The starting design is a 63-residue minibinder against a DUF4947 domain-containing protein from Streptococcus.

Target sequence: MGCSSDGLPEDANHAKKDKIYATGDAKVYYQSYESGGFEAQIPEFKGYTQEKVKSIFGEPEKVSTDLASEYEAFQNKELENLKRLVQEQKINTEQARAFLAGVVDISQASRLQNTYTIYSYKNEQISIIFSQEGELLYVTPDPDYLYFK

Starting design: MSKEELSRFAQRALAFVKLDPGLLSLEPDENGIYRYEMLEGDYTAYVYYNPKTDSYATKVRKN

Predicted structure:
């Protein structure tokens, strides 16, 4: 089994089939003059496909492919999901901001010709988003679905 | 930055404030408006919050 030096699996083929395992060394720093700054780590999803995700979690409760017409509602719902995870102390605010930036980027891109597929789980509390090419782009950072340290 | 990139930058800043209102200034301005600013390269995004109307505005300026 291939693992990184910190014990995390290197890709989906080496990960346990109980959740999605994200990696990533990339960080972004958001600066503010008056509010201070914060740092956020950027997740990478290596080797996860739509079929692999379904093999882990089963068929999604809902599949949406029309994000372009629903992007505001999606962004607002996912903001509420992230806020709930912070309130429940399952993620911290810095992680929530990093994932929220990804939600904004995807929502904005959907307005410009990009077609995304969204799998919903847990009564729409979990969103898993794929590019038109089927690449995994985003997972709501609920510890039952995503491991990202 | 392109027009699209500036818009996305402003939208990120707005989303951050909605997630964490603690990013807003501790004191409002003379009109009762709270603000947050976020820096990226040569640009600053501003988010303004008016608690009387529960409304937001954004803008981006080159430094």
């Amino acid at each position: 089994m291939g693992c990184s030096s910190d014990g995390l699996p290197e890709d989906a083929n080496h990960a346990k089939k109980d959740k999605i395992y994200a990696t990533g060394d990339a960080k972004v720093y958001y600066q503010s003059y008056e509010s201070g700054g914060f740092e956020a780590q950027i997740p990478e999803f290596k080797g996860y496909t739509q079929e692999k995700v379904k093999s882990i979690f089963g068929e999604p409760e809902k599949v949406s492919t029309d994000l372009a017409s629903e992007y505001e509602a999606f962004q607002n719902k996912e903001l509420e999901n992230l806020k709930r995870l912070v309130q429940e102390q399952k993620i911290n605010t810095e992680q929530a901001r990093a994932f929220l930036a990804g939600v904004v980027d995807i929502s904005q891109a959907s307005r410009l010709q990009n077609t995304y597929t969204i799998y919903s789980y847990k009564n729409e509390q979990i969103s898993i988003i794929f590019s038109q090419e089927g690449e995994l782009l985003y997972v709501t950072p609920d510890p039952d679905y995503l491991y990202f340290k | 930055m392109s027009k699209e990139e500036l818009s996305r930058f402003a939208q990120r800043a707005l989303a951050f404030v909605k997630l964490d209102p603690g990013l807003l200034s501790l004191e409002p301005d003379e009109n009762g408006i709270y603000r947050y600013e976020m820096l990226e390269g040569d640009y600053t995004a501003y988010v303004y919050y008016n608690p009387k109307t529960d409304s937001y505005a954004t803008k981006v300026r080159k430094n």

The binder's first helix lies across a helical part of the target. Binder A15, F16 and L19 meet a largely hydrophobic surface that includes target L79, A96, L100 and A101, while binder R12 and D20 form salt bridges with target D105 and R97. The binder's first strand, from R35 to L39, runs beside the target strand and loop spanning Y30 to S35. All structures and binding changes here come from computer prediction, and none was measured in the lab.

Problem 1. What does L39F, in the binder's first strand, do to the starting design?

Solution. It gives a predicted gain. The leucine lies against target Q31 and Y33 and forms a backbone hydrogen bond with Q31. Phenylalanine keeps all of this and also reaches target S32, so its broad ring probably covers the surface more fully, although binder E37 loses some packing against target E34. L39F is carried forward.

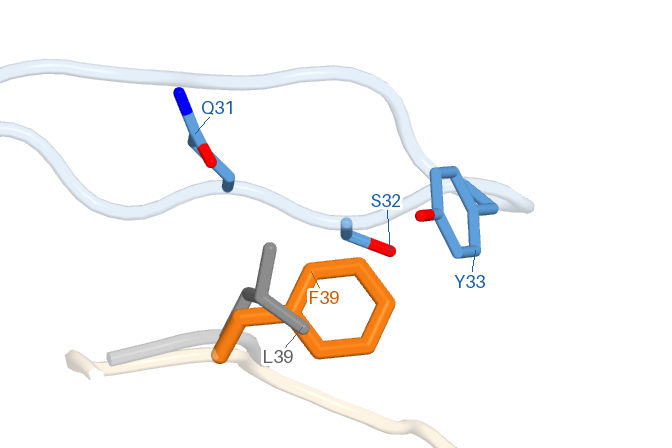
L39F beside target Q31, S32 and Y33, with the old side chain gray, the new one orange and target residues blue. The close-ups each come from a single predicted structure, whose polar contacts are dashed; some don't hold up in repeat predictions, and the text doesn't count them.

Problem 2. How does E4Y, near the start of the binder's first helix, compare with the best design so far?

Solution. Predicted affinity is higher. Glutamate only grazes target L112, whereas tyrosine rests against target Q108 and L112 and hydrogen bonds to the backbone of A109. A ring plausibly suits the greasy leucine better than a charged group does. E4Y is kept.

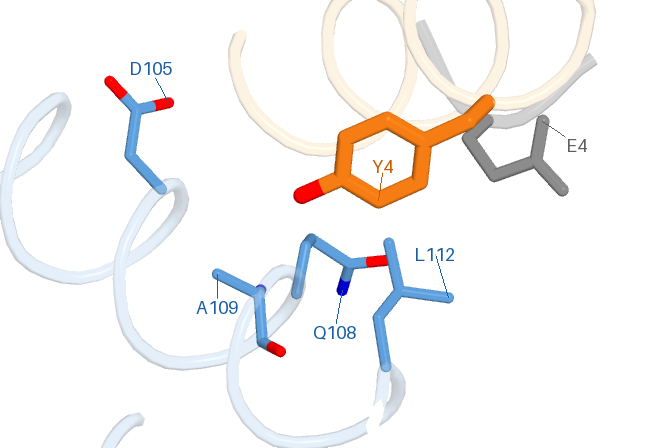
E4Y with target D105, Q108, A109 and L112.

Problem 3. What follows from R12N, further along the same helix?

Solution. The mutant is predicted to bind far worse. Arginine forms a salt bridge with target D105, hydrogen bonds to target Y30 and leans on V104. The shorter, neutral asparagine retains only the V104 contact, suggesting that reach and positive charge matter here. R12 stays.

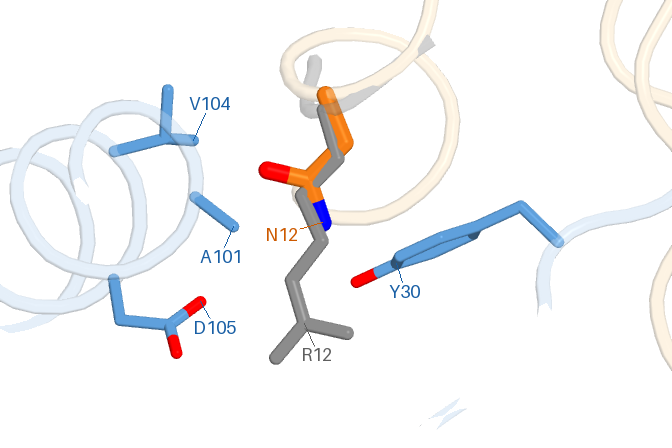
R12N with target Y30, A101, V104 and D105.

Problem 4. How does the design respond to K18I in the binder's first helix?

Solution. There is a large predicted loss. Lysine only brushes target L79 and K83, while isoleucine settles against L79, and binder Y4 even gains contact with target A109. These contacts do not explain the result. The replacement is dropped.

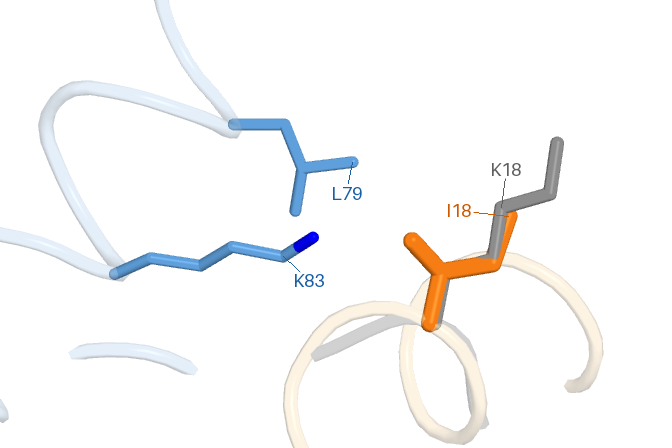
K18I with target L79 and K83.

Problem 5. What is the effect of M38Q in the binder's first strand?

Solution. Predicted affinity is lower. Glutamine touches target Y30, as methionine does, but binder R12 loses its hydrogen bond to Y30 and binder Y36 loses contact with target S35. A polar amide may be a poorer partner for the aromatic ring, unsettling nearby contacts. Methionine is retained.

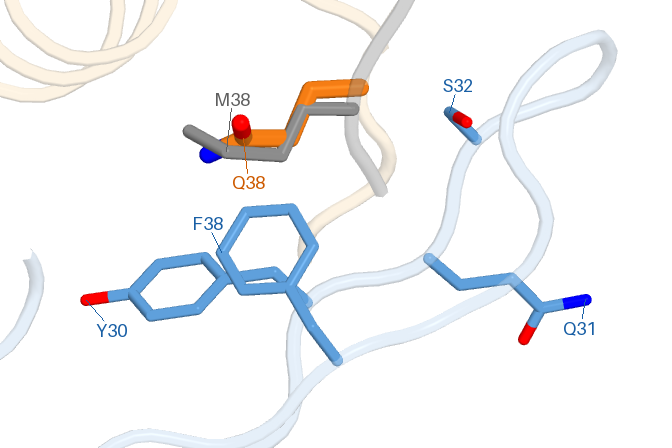
M38Q with target Y30, Q31, S32 and F38.

Problem 6. How does M38Y fare at the same position?

Solution. This mutant is predicted to bind much worse than the best design so far. Tyrosine also meets target Y30, and binder E37 regains packing against target E34. However, the bond from binder R12 to Y30 disappears, and binder F16 loses contact with target F38. The rigid ring may crowd a space that flexible methionine fits, so M38 again stays.

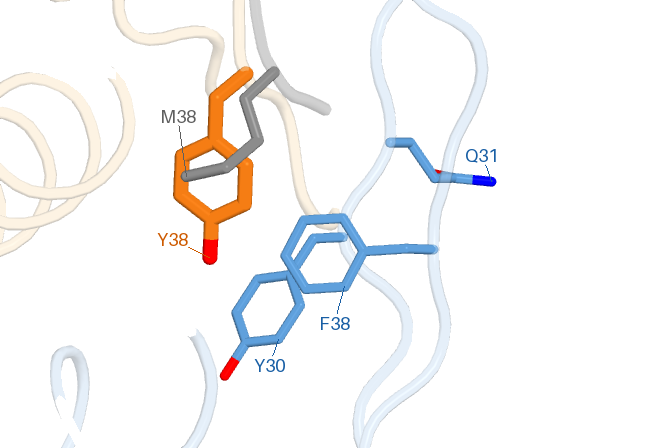
M38Y with target Y30, Q31 and F38.

Problem 7. What happens when S7N in the binder's helix is combined with Y36W in its strand?

Solution. The pair brings a predicted gain. Serine 7 hardly reaches target Q108, but the longer asparagine hydrogen bonds to it. Tyrosine 36 rests on target S35, whereas tryptophan lies against target S32 and hydrogen bonds to both serines. Binder L23 gives up its backbone bond to S35. The new polar contacts may outweigh that loss, though neither replacement can be credited alone. Both are carried forward.

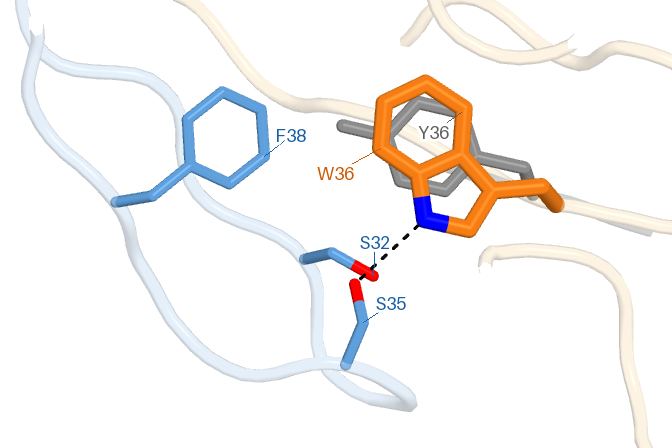
Y36W with target S32, S35 and F38.

Problem 8. What comes of the reversion N7S together with D20P, in the loop after the binder's first helix?

Solution. Predicted affinity is far lower. Before the change, binder N7 hydrogen bonds to target Q108 and binder D20 forms a salt bridge with target R97. The mutant cannot be placed reliably on the target, so its contacts are unknown. Proline removes the negative charge and constrains the backbone, which could be costly, but its effect cannot be separated from that of N7S. Neither is kept.

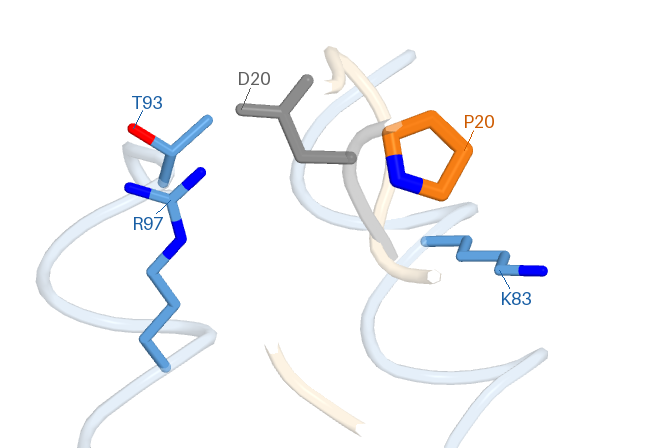
D20P with target K83, T93 and R97.

Problem 9. How do W36Y and F39P, both in the binder's strand, perform together?

Solution. The result is a predicted loss. Tyrosine 36 touches target S32 but lacks tryptophan's hydrogen bonds to S32 and S35. Proline 39 still meets target Q31, S32 and Y33, but it has no backbone NH, and the backbone bond to Q31 goes. Binder L19, E37 and M38 also shed contacts with target K83, Y33 and Y30, respectively. Either replacement could loosen the strand, and both are discarded.

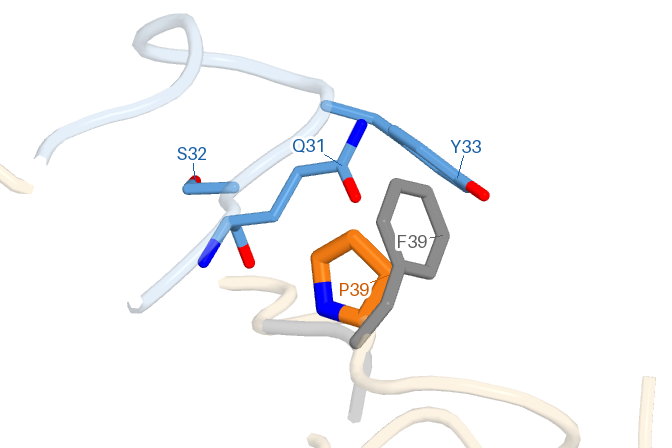
F39P with target Q31, S32 and Y33.

Problem 10. What results from pairing Y4I in the binder's helix with F39K in its strand?

Solution. The mutant is predicted to bind worse. Isoleucine 4 touches target L112 but loses tyrosine's contacts with Q108 and A109. Lysine 39 preserves the backbone bond to target Q31, yet its side chain meets only Y33. The salt bridge between binder R35 and target E34 also goes, as does the contact between binder L19 and target K83. Both positions cover less of the target, so either may contribute. Y4 and F39 remain.

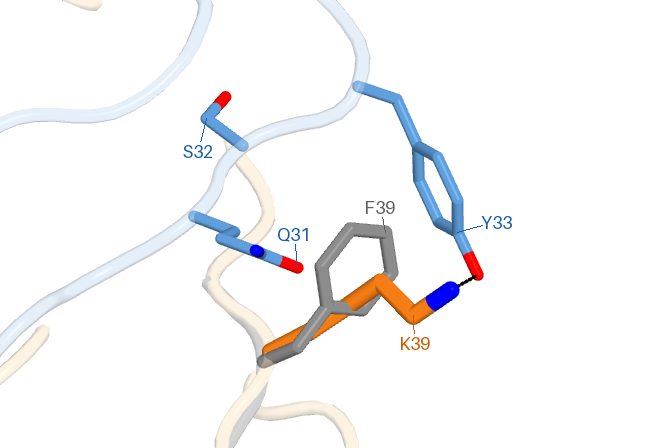
F39K with target Q31, S32 and Y33.

Problem 11. What does the charge reversal R12E do in the binder's helix?

Solution. It causes a large predicted loss. In the best design so far, arginine touches target V104 and pairs with D105. Glutamate instead touches and hydrogen bonds to target Y30, while placing a negative charge near D105. Binder R35 also loses its salt bridge with target E34. Together with R12N, this points to the D105 salt bridge as arginine's main contribution, since a bond to Y30 does not compensate. R12 is retained.

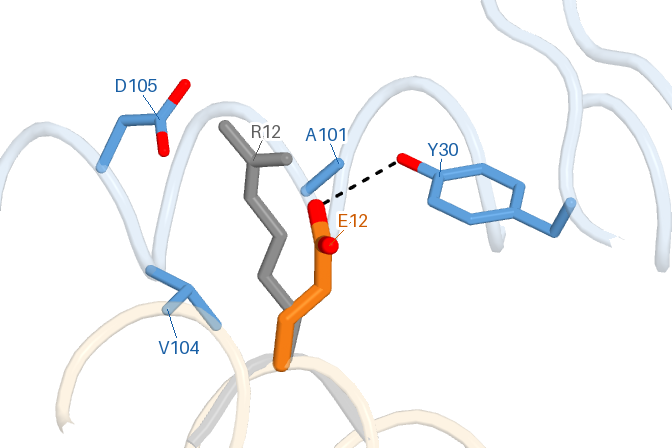
R12E with target Y30, A101, V104 and D105.

Problem 12. What is the outcome of Y4F, which removes a hydroxyl group from the binder's helix?

Solution. Predicted affinity is essentially unchanged. Phenylalanine lies against target Q108 and L112 just as tyrosine does, but cannot hydrogen bond to the backbone of A109. The ring therefore seems to supply most of the benefit at this position. The best design so far keeps Y4.

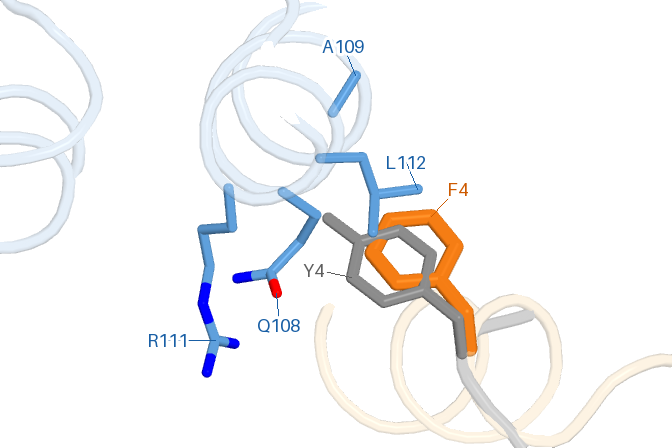
Y4F with target Q108, A109, R111 and L112.

Problem 13. How does the binder fare with F39P alone?

Solution. It is predicted to bind worse. Phenylalanine's backbone bond to target Q31 and its packing along Q31 to Y33 give way to a proline with no stable target contact. Binder E37 also loses its bond to the backbone of target Y33, and binder L19 parts from target K83. Proline thus suffices for a predicted loss without W36Y, probably because it disrupts the strand pairing. F39 stays.

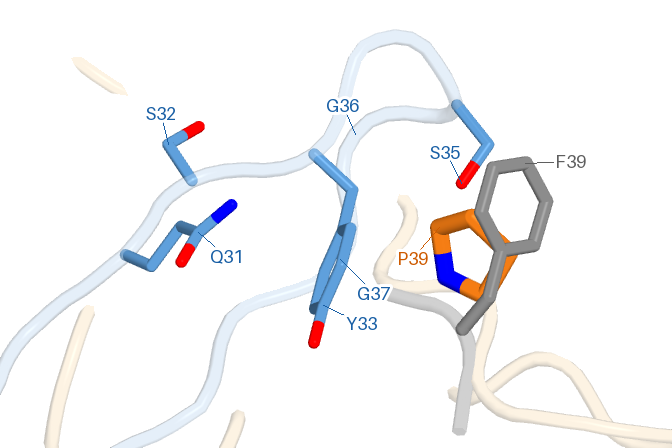
F39P with target Q31, S32, Y33, S35, G36 and G37.

Problem 14. How does Y4R in the binder's helix compare with the best design so far?

Solution. Predicted affinity is lower. Arginine reaches target L112 but loses both the packing against Q108 and the bond to A109. Since Y4F gives up that bond at little cost, the missing ring and its contact with Q108 are the likelier cause. The replacement is not kept.

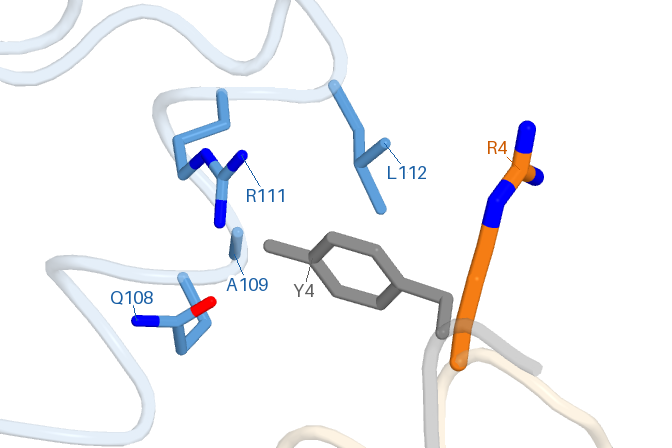
Y4R with target Q108, A109, R111 and L112.

Problem 15. What follows from E37Y, in the middle of the binder's strand?

Solution. A predicted loss follows. Glutamate lies along target S32 and Y33, hydrogen bonding to S32 and to the backbone of Y33 and E34. Tyrosine keeps the backbone bond to S32 and touches E34, but the side-chain bonds vanish, as does the contact between binder L19 and target K83. A carboxylate appears better suited than a ring to gripping this loop. E37 remains.

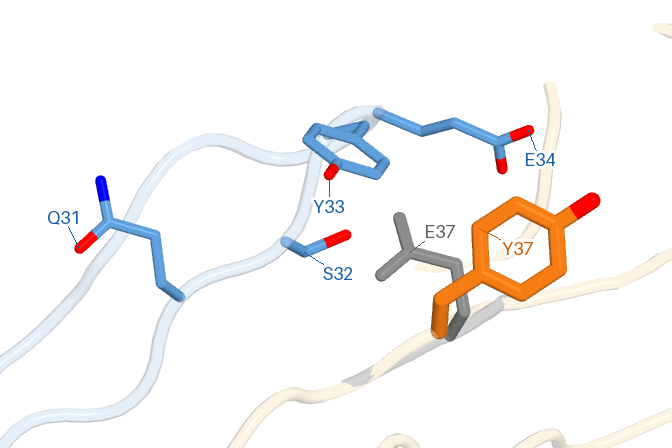
E37Y with target Q31, S32, Y33 and E34.

Problem 16. What happens with L19H in the binder's helix and E37T in its strand?

Solution. The mutant is predicted to bind far worse. Leucine 19 nestles among target L79, K83, A96, R97 and L100. Histidine loses L79 and R97 and picks up L82, bringing a polar ring into mostly hydrophobic surroundings. Threonine 37 still hydrogen bonds to the target loop, but it exchanges glutamate's side-chain contacts with S32 and packing against Y33 for contacts with E34. Either change could be responsible, and both are dropped.

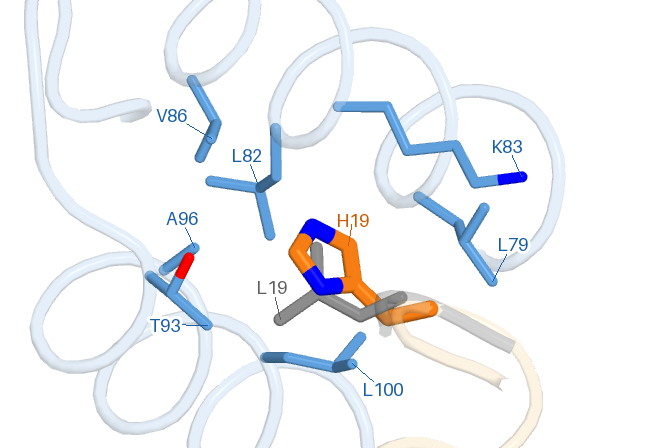
L19H with target L79, L82, K83, V86, T93, A96 and L100.

Problem 17. What is the effect of Y4I in the binder's helix combined with M38L in its strand?

Solution. Predicted affinity is lower. Isoleucine 4 again keeps target L112 while losing Q108 and A109. Leucine 38 touches target Y30 as methionine does, and binder L19 loses contact with target K83. The reduced coverage at position 4 fits the earlier mutants, but a cost from M38L cannot be excluded. Neither is carried forward.

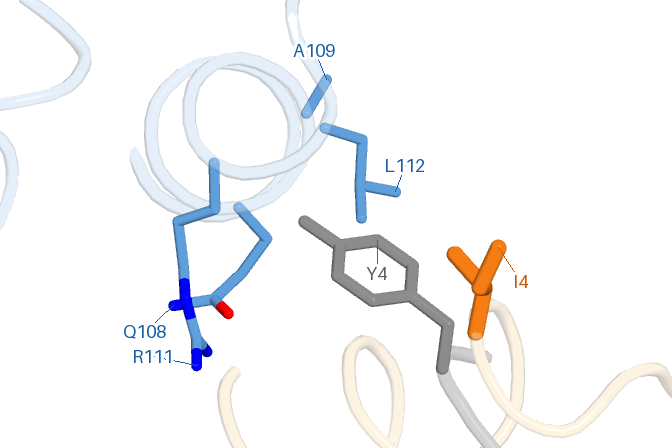
Y4I with target Q108, A109, R111 and L112.

The best design overall is the mutant from Problem 7, carrying E4Y, S7N, Y36W and L39F. It is predicted to bind far better than the starting design, and its interface is modelled with confidence.

Final design: MSKYELNRFAQRALAFVKLDPGLLSLEPDENGIYRWEMFEGDYTAYVYYNPKTDSYATKVRKN

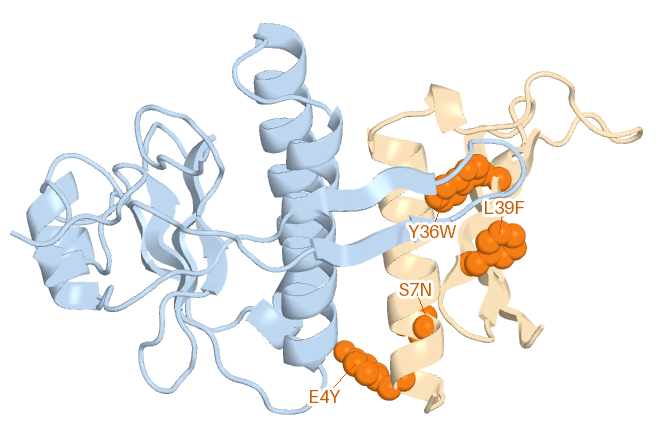
The final complex, with the target pale blue, the binder pale orange and the side chains that differ from the start as orange spheres.

Along the binder's helix, the predictions favor an aromatic ring at position 4, either tyrosine or phenylalanine, against target Q108 and L112, and arginine at 12 to pair with target D105. Binder A15, F16 and L19 form the hydrophobic center, with D20 beside them pairing with target R97, though none was tested alone. Lysine at 18 is strongly preferred to isoleucine for reasons the contacts leave unclear.

Along the binder's strand, the predictions favor glutamate at 37 to hydrogen bond with the target's S32 to E34 loop, flexible methionine at 38 against target Y30, and phenylalanine at 39, with its backbone free to bond to target Q31. Binder N7 and W36 are favored as a pair, bonding to target Q108 and to S32 and S35, respectively. The replacements the predictions advise against are asparagine or glutamate at 12, arginine at 4, tyrosine at 37, glutamine or tyrosine at 38, and proline at 39.